# Shaping a nanobody against flagellar FliJ

The surface that the starting nanobody covered lay mainly along two helical stretches of the flagellar protein FliJ from Campylobacterota. It mixed hydrophobic side chains with glutamates and amides, offering both packing surface and hydrogen-bonding partners.

Target sequence: MIKEIHVKQIRIRYIRVLEKFFTRTVSLLKLENFDHELFKKRTLKNYEEMQKAEEIELYSSYMTDVKNFIEKTMQFVNEHSKTFENERAILLKDANLLQKEKKSQSYSKDKHKHKKFNDEY

Starting nanobody sequence: EVQLVESGGGLVQAGESLRLSCAASGSILKYLPVGWYRQPPGKQREGVAAIGPLNRKKYAESVKGRFAISKANAKNTVYLQMNSLRPEDTAVYYCKVKYGGVDYWGQGTQVTVSS

Folding the sequences together gives this model.
């Protein structure tokens, strides 16, 4: 009972920091005067802040897709592309799909469900 | 630059277990996925398992249920727990990371499973 409430609070906090990173990243990608060096710098800072939160297993398809978005963002940031134009377009398309998926309310179920082991690499 | 060092290989009997380690330079496990690959004798290198910086895991079909990948960010190390080993798992095992568009490989660790 007490242990279950504590785990639920850790999960809620972790979801919030992942979604905060997502929201901040989308805002940076949508800036009219987009500067990819500034994007990379700010994204690294936001990523470091996100990683301060205690990790816990998440199971919903929405949160899995949010994690995939974050991992793809960091992979692009570390690839040192010259302009980041293709990467930006891919991330904006992915972000639009994620925002539509969020409206399906699937992420709220991570608090109570166990998903089958999934191998997506 | 990125350096990877594999360890934990050896000679074991079929059905036994081994745990491989991949020690990475720097703090790369916070940011980048790390993959385990293997090269069986006389065959091409093939993917085995991978783990992402947010703990998303991936396995080859041939090792699902027997192998488990994990990591310890504090030690900058990725682990491959290999259970129920078979002679077909005999190979040199390598870890890999892609950074700046370049693949970095460790030197490999030999795993030999006798029947």
């Amino acid at each position: 009972m007490i242990k279950e409430i504590h785990v639920k609070q850790i999960r809620i906090r972790y979801i919030r920091v992942l979604e905060k990173f997502f929201t901040r990243t989308v805002s940076l990608l949508k800036l009219e005067n987009f500067d990819h060096e500034l994007f990379k710098k700010r994204t690294l800072k936001n990523y470091e802040e996100m990683q301060k939160a205690e990790e816990i297993e998440l199971y919903s398809s929405y949160m899995t897709d949010v994690k995939n978005f974050i991992e793809k963002t960091m992979q692009f940031v570390n690839e040192h592309s010259k302009t980041f134009e293709n990467e930006r377009a891919i991330l904006l398309k992915d972000a639009n799909l994620l925002q539509k998926e969020k409206k399906s309310q699937s992420y709220s179920k991570d608090k109570h469900k166990h998903k089958k082991f999934n191998d997506e690499y | 630059e990125v350096q990877l060092v594999e360890s934990g290989g050896g000679l074991v009997q079929a059905g036994e277990s081994l745990r491989l380690s991949c020690a990475a330079s720097g703090s790369i496990l916070k940011y980048l996925p790390v993959g385990w690959y293997r090269q069986p004798p006389g065959k091409q290198r093939e993917g085995v398992a991978a783990i992402g910086p947010l703990n998303r895991k991936k396995y080859a079909e041939s090792v699902k249920g027997r192998f488990a990948i994990s990591k310890a960010n504090a030690k900058n190390t990725v682990y491959l727990q290999m259970n129920s080993l078979r002679p077909e798992d005999t190979a040199v095992y390598y870890c890999k990371v892609k950074y700046g568009g370049v693949d970095y490989w460790g030197q490999g660790t030999q795993v030999t499973v006798s029947s």

The structures and binding effects described here were all computed with a predictive model, and none was measured. Residues are numbered sequentially along each chain, not by an antibody scheme. Each variant was made from the best design so far, called the template, and compared with it.

## CDR2 and the polar face of the helix

The first edit was Arg56Ser, in the nanobody's CDR2 loop. Arg56 had lain against the target's Lys67, Asn68 and Glu71, with a hydrogen bond to Asn68 and a salt bridge to Glu71. The edit was predicted to strengthen binding, and the variant became the template. Serine made a hydrogen bond to Glu71, suggesting that a short polar group suited this spot better than a long charged one, even at the cost of a salt bridge.

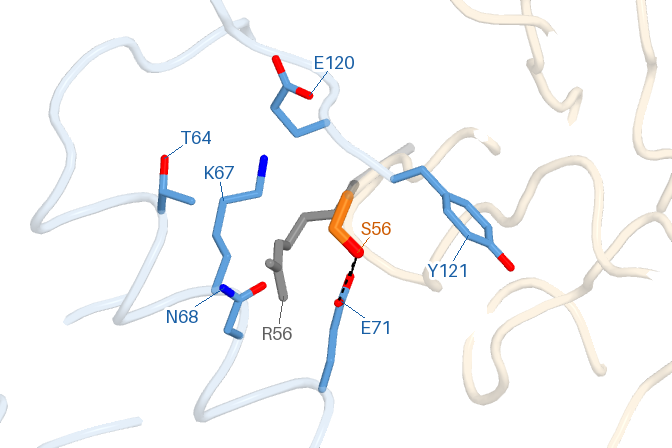
Arg56Ser near the target's Lys67, Asn68 and Glu71, with the old side chain in gray, the new one in orange and target residues in blue. Dashes in these pictures mark polar contacts in a single prediction; the text counts only contacts that most of the models share.

Next came Leu32Phe in CDR1, with Ser56Ala and Lys57Arg in CDR2. Leu32 had packed against the target's Asn78 and Ser56 had bonded to Glu71, while Lys57 had no lasting contact. Computed binding went down sharply. Phe32 still met Asn78 and Arg57 found no partner, but alanine lacked the hydroxyl for Glu71, and the nanobody's Gly100 lost its backbone bond to Asn78. Either loss may have contributed.

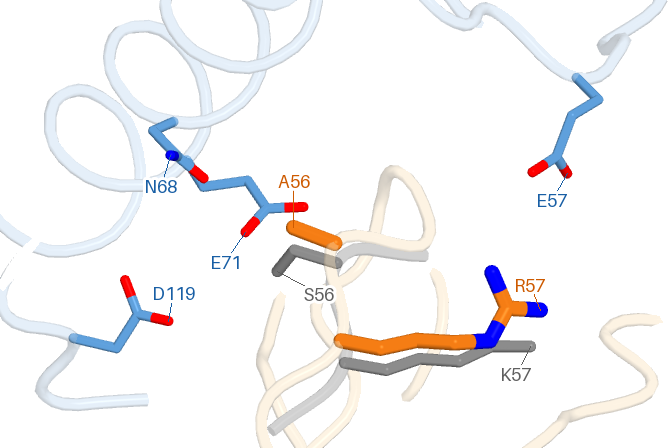
Ser56Ala and Lys57Arg with the target's Asn68, Glu71 and Asp119.

## CDR1 and the flanks of the interface

Pro33Arg changed a CDR1 residue that had made no consistent contact with the target. The modelled interaction got stronger, and this variant became the template. Arg33 formed a backbone-mediated hydrogen bond with the target's Gln75 and reached its C-terminal tail, touching Asn118 and bonding to the backbone of Glu120. The nanobody's Leu32 and Lys98 also gained contacts with Gln75, and Ser56 with the target's Asn68. A long, positive side chain probably helped to recruit the acidic tail.

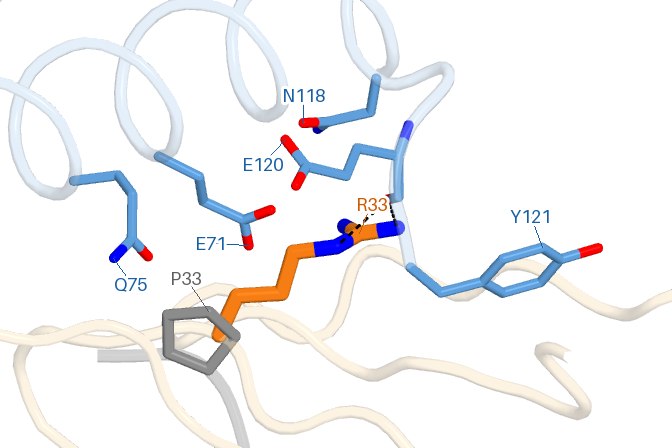
Pro33Arg with the target's Gln75, Asn118 and Glu120.

Ala50Glu and Lys58Arg in CDR2 were combined with Gly101Ala in CDR3. Ala50 and Lys58 had both rested on the target's Tyr121, Lys58 had also bonded to the backbone of Asp119, and Gly101 had paired backbone to backbone with Glu79. This variant was a poorer predicted binder. Glu50 and Arg58 had no stable partners and Ala101 only grazed Glu79, although the nanobody's Arg33 gained a salt bridge to the target's Glu71. A glutamate may have been unwelcome beside the acidic tail, but the three edits could not be separated.

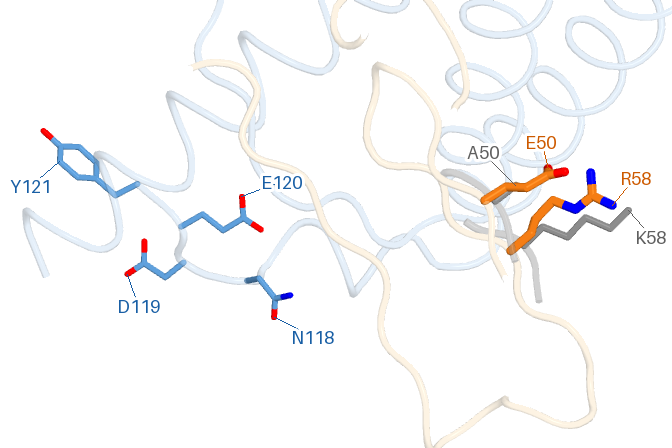
Lys58Arg and Ala50Glu beside the target's Asp119, Glu120 and Tyr121.

In CDR1, Tyr31 packed against the target's Leu44 and Tyr47 and hydrogen-bonded to Glu48. With Tyr31His, computed binding went down. Histidine kept only the Tyr47 contact, and the nanobody's Leu32 and Arg33 let go of the target's Gln75. The smaller ring was probably too short to supply both the packing and the hydrogen bond.

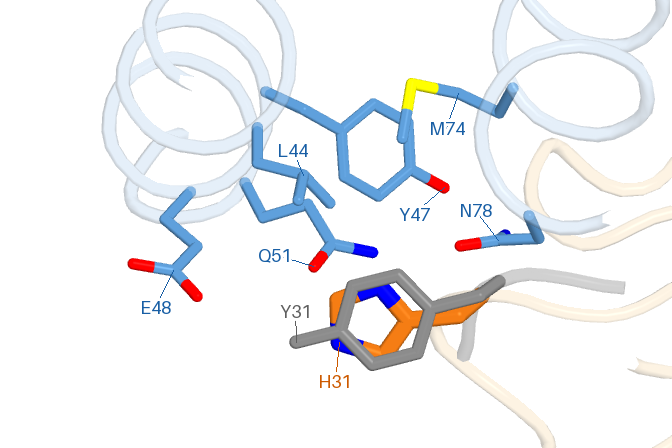
Tyr31His with the target's Leu44, Tyr47 and Glu48.

The neighbouring edit Leu32Thr replaced a side chain that lay on the target's Gln75 and Asn78. It was predicted to weaken binding. Threonine held neither contact, presumably for lack of reach, and a new backbone bond from the nanobody's Tyr31 to Asn78 did not compensate.

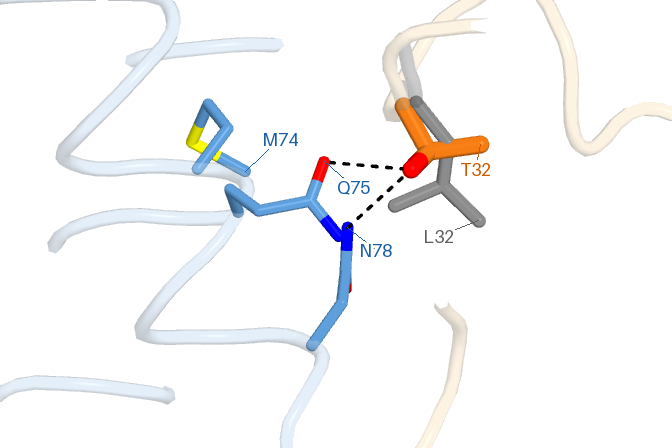
Leu32Thr near the target's Met74, Gln75 and Asn78.

## The CDR2 turn around Glu71

Gly52Ile added a side chain where CDR2 had only brushed the target's Glu71. The modelled interaction got much weaker. Ile52 packed against Glu71, and CDR1 rearranged: the nanobody's Lys30 traded its backbone bonds to the target's Tyr47 and Gln51 for a salt bridge to Glu48. A rigid, branched hydrophobe may have been a poor neighbour for the carboxylate of Glu71.

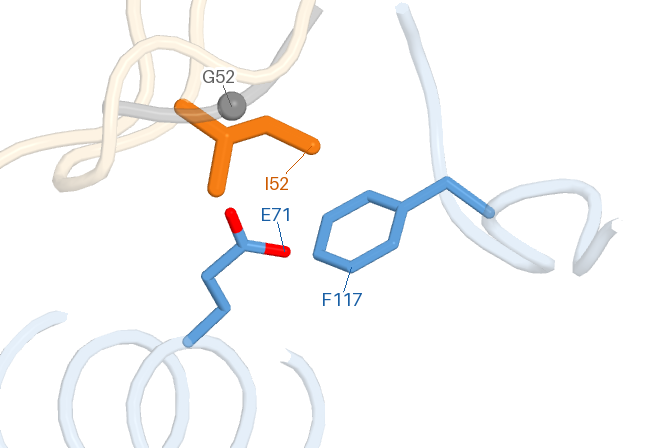
Gly52Ile with the target's Glu71 and Phe117.

Another variant joined Pro53Val and Ser56Arg to Tyr99Thr in CDR3. Pro53 had packed on the target's Glu71, Ser56 had bonded to Asn68 and Glu71, and Tyr99 had covered Asn78 and His80. It was a far poorer predicted binder. Val53 spread across Tyr47, Glu71 and Met74, but Arg56 and Thr99 scarcely touched the target. Given the first variant's result, the returning arginine was a plausible cause, though it was not isolated here.

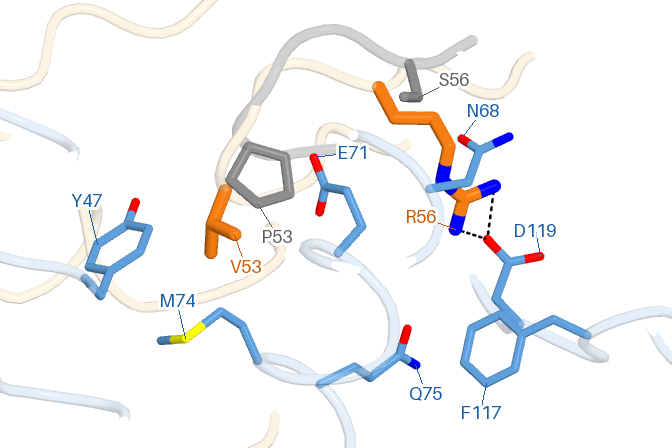
Ser56Arg and Pro53Val with the target's Tyr47, Asn68, Glu71 and Met74.

Leu54 sat among the target's Met50, Lys67, Ile70 and Glu71, with backbone hydrogen bonds to Lys67 and Glu71. Leu54Trp was predicted to weaken binding greatly. The nanobody shifted, leaving the tryptophan against the target's Tyr14, Tyr47, Met50, Gln51 and Glu55, and its own Lys30 and Tyr31 lost some of their contacts. The indole was probably too large for the site that leucine had filled.

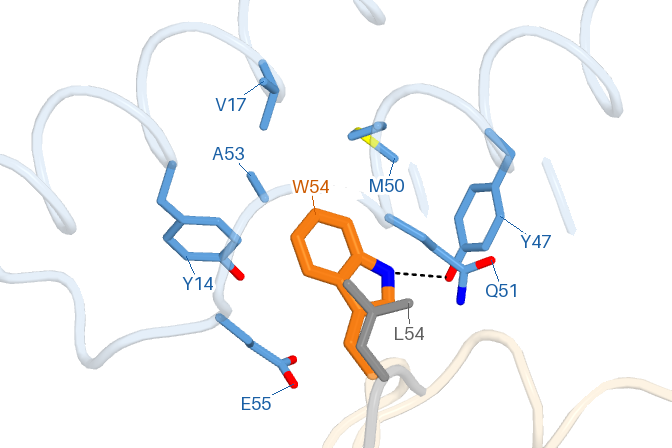
Leu54Trp with the target's Tyr14, Tyr47, Met50, Gln51 and Glu55, the template overlaid on the variant's pose.

Gly52Lys, Pro53Val and Tyr99Lys were then made together. Gly52 had lightly touched the target's Glu71, Pro53 had packed on it, and Tyr99 had lain on Asn78 and His80. Computed binding went up, and all three edits were carried into the template. Lys52 packed on Glu71 and formed a salt bridge to the target's Asp119, Val53 met Tyr47, Glu71 and Met74, and Lys99 only skimmed Asn78 and Glu79. The nanobody's Arg33 also gained a salt bridge to Glu79, while it and Leu32 left the target's Gln75.

No single edit could take the credit. Still, the contrast with Ile52 suggested that this position had room for a side chain if it was flexible and positively charged.

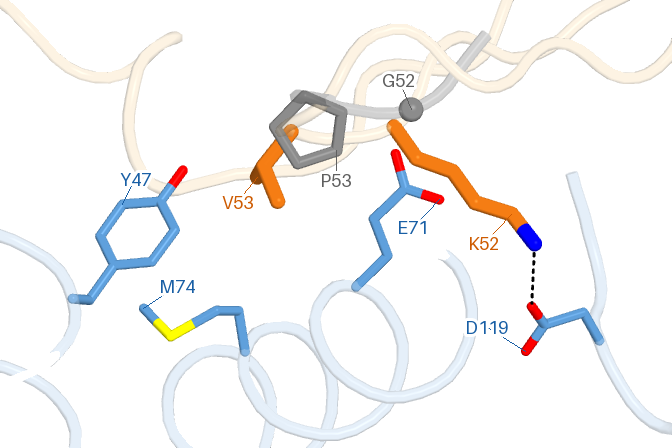
Pro53Val and Gly52Lys with the target's Tyr47, Glu71, Met74 and Asp119.

Ser56Arg was next made alone, replacing the serine that bonded to the target's Asn68 and Glu71. Computed binding went down steeply. Arginine bonded to Asn68 and formed a salt bridge with Glu71, but the nanobody's Leu54 lost its packing on the target's Met50 and its backbone bonds to Lys67 and Glu71. The bulky side chain seemed to gain its own contacts by unseating the turn.

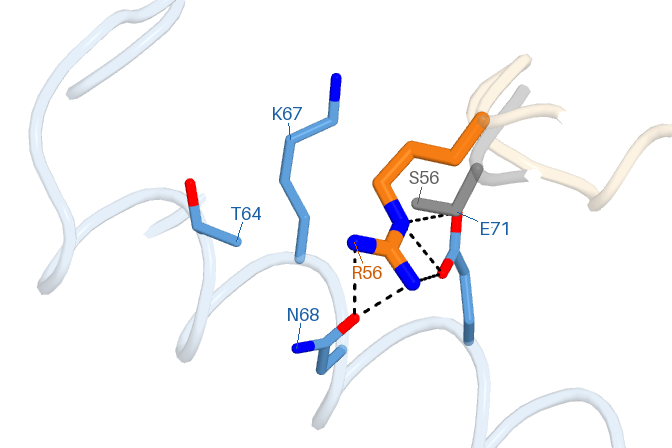
Ser56Arg with the target's Lys67, Asn68 and Glu71.

Asn55His altered a CDR2 residue that hydrogen-bonded to the target's Glu55 and made a backbone bond with Glu71. Predicted binding was essentially unchanged, and the template kept its asparagine. Histidine preserved both bonds, so either polar side chain appeared to serve.

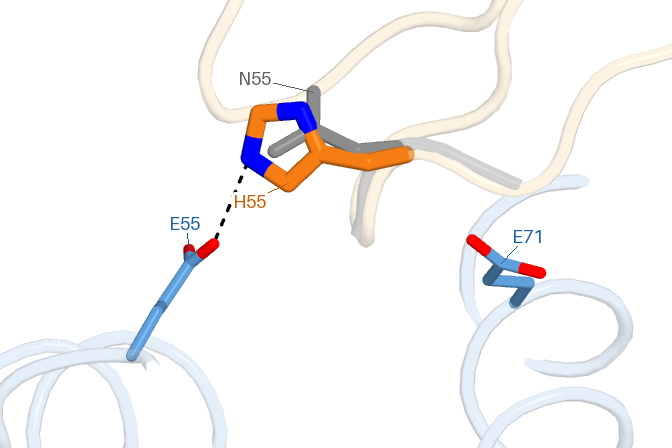
Asn55His with the target's Glu55 and Glu71.

## The packing surfaces and CDR3

Tyr31Arg, Leu54Ile and Lys99Leu changed all three loops. Tyr31 had engaged the target's Leu44, Tyr47, Glu48 and Asn78, Leu54 had filled the site by Met50 and Ile70, and Lys99 had hardly met Asn78 and Glu79. The variant was a much poorer predicted binder. It could not be placed reliably on the target, so no new contacts could be read. Altering two well-packed residues at once was a likely cause.

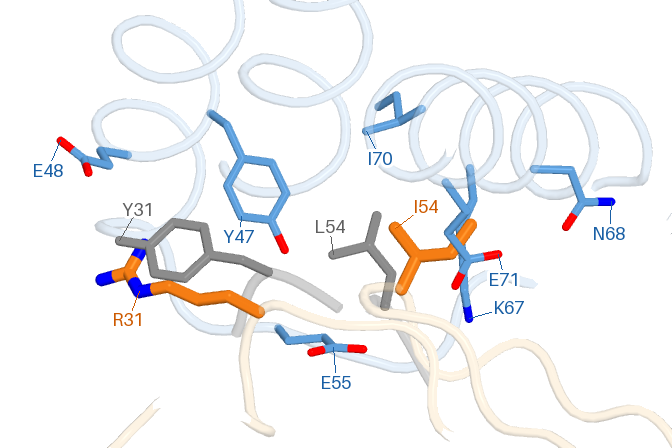
Leu54Ile and Tyr31Arg with the target's Tyr47, Glu48, Ile70 and Glu71, the variant overlaid on the template's pose.

In CDR3, Gly101 shared a backbone hydrogen bond with the target's Glu79. With Gly101Tyr, the modelled interaction got far weaker. Tyrosine packed on the target's Phe76 and Glu79, but the nanobody's Arg33 lost its salt bridge to Glu79, and Lys52 and Leu54 lost contacts with the target's Glu71 and Lys67, respectively. Accommodating the ring may have disturbed the fit of the other loops.

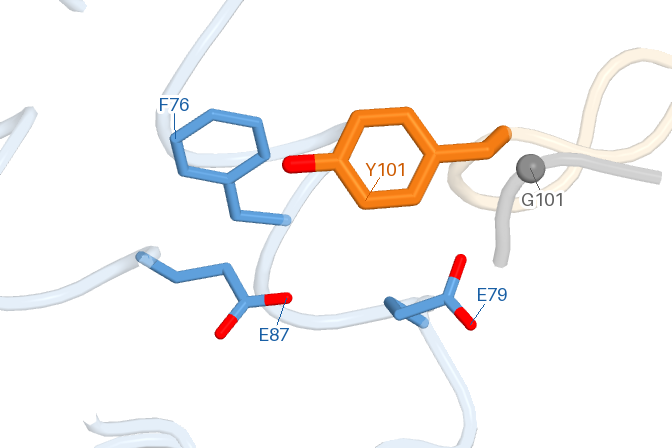
Gly101Tyr with the target's Phe76 and Glu79, the template overlaid on the variant's pose.

Leu54Val shortened the side chain lodged among the target's Met50, Lys67, Ile70 and Glu71. It was predicted to weaken binding severely, and no dependable binding pose emerged. Valine was probably too short, or branched too near the backbone. Together with the tryptophan result, this pointed to a narrow preference for leucine's shape.

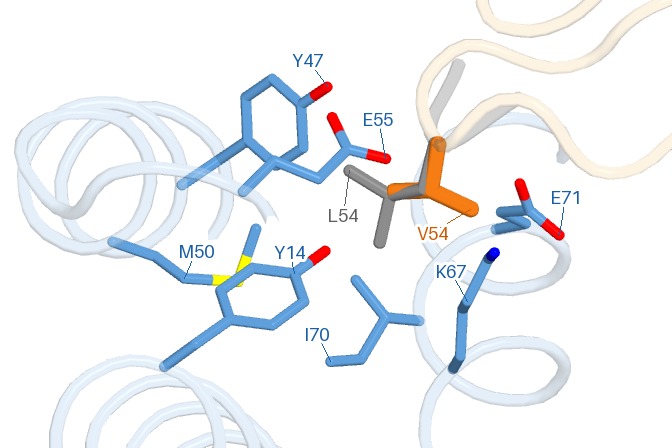
Leu54Val with the target's Met50, Lys67, Ile70 and Glu71, the variant overlaid on the template's pose.

Ala50Phe, Tyr59Trp and Lys98Arg each enlarged a side chain. Ala50 had packed on the target's Tyr121, Tyr59 had just grazed it, and Lys98 had rested on Glu79. Computed binding went down by a wide margin, and the complex was too uncertain to interpret. Crowding around Tyr121 was possible, but there were no contacts to confirm it.

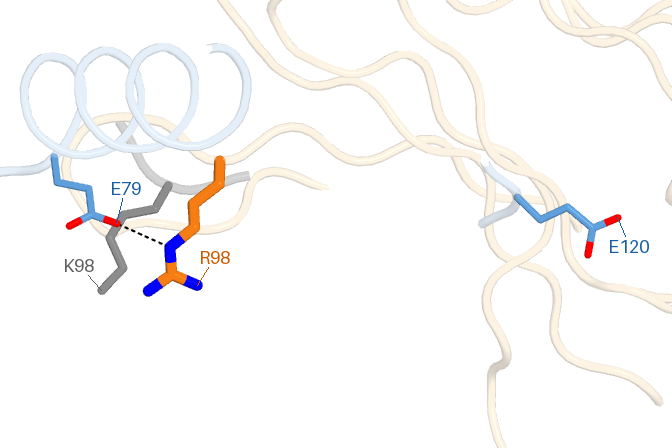
Lys98Arg with the target's Glu79 and Glu120.

Val53Asn put an amide in place of the CDR2 side chain that packed on the target's Tyr47, Glu71 and Met74. The modelled interaction got much weaker, with no trustworthy placement of the nanobody. Proline and valine had both been accommodated here, so the aromatic ring and methionine probably called for a nonpolar partner.

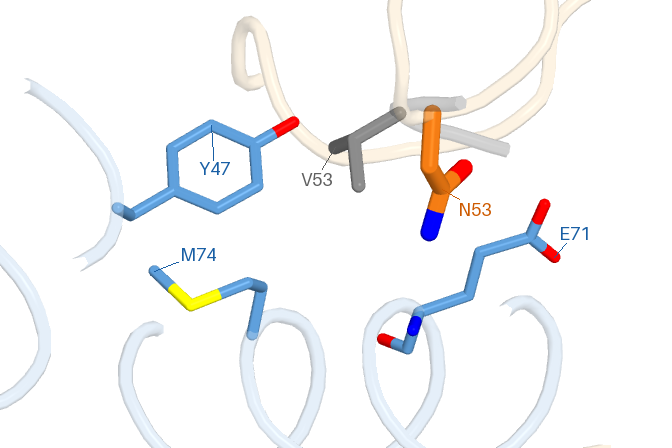
Val53Asn with the target's Tyr47, Glu71 and Met74.

## What this surface asks of a binder

The best design carried Pro33Arg, Gly52Lys, Pro53Val, Arg56Ser and Tyr99Lys. It was a far better predicted binder than the starting nanobody, and its interface was modelled with confidence.

Final nanobody sequence: EVQLVESGGGLVQAGESLRLSCAASGSILKYLRVGWYRQPPGKQREGVAAIKVLNSKKYAESVKGRFAISKANAKNTVYLQMNSLRPEDTAVYYCKVKKGGVDYWGQGTQVTVSS

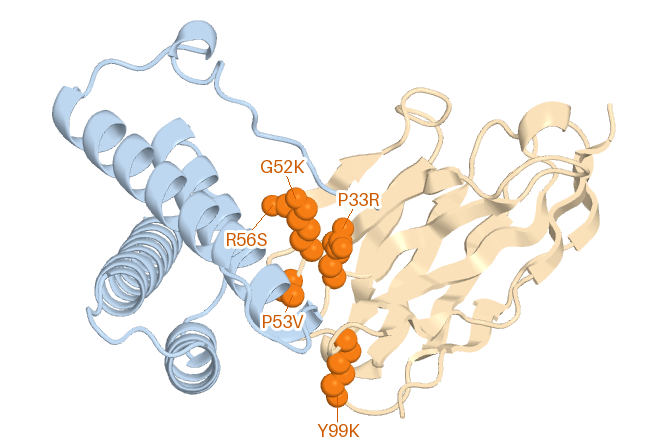
The whole final complex, with the target in pale blue, the nanobody in pale orange and the side chains that differ from the start as orange spheres.

The predictions favored a closely fitted CDR2 turn around the target's Glu71. On the nanobody, that meant a compact nonpolar residue at 53, leucine at 54, asparagine or histidine at 55, and a small hydrogen-bonding serine at 56. In CDR1, they favored Tyr31 against the target's Leu44, Tyr47 and Glu48, and Leu32 against its Asn78. In CDR3, Gly100 and Gly101 paired with the backbone of the target's Asn78 and Glu79.

Long, positive side chains suited the acidic tail. The nanobody's Arg33, Lys52, Lys58 and Lys96 reached the target's Asp119 or Glu120, although only Arg33 was tested alone. The nanobody's small Ala50 and framework Tyr37 packed on the target's Tyr121.

The predictions disfavored isoleucine at nanobody position 52, a polar amide at 53, a larger or smaller residue at 54, arginine at 56, shorter side chains at 31 and 32, and a bulky ring at 101. An added contact, even a salt bridge, was generally a poor trade when it loosened the packing and backbone bonds already in place.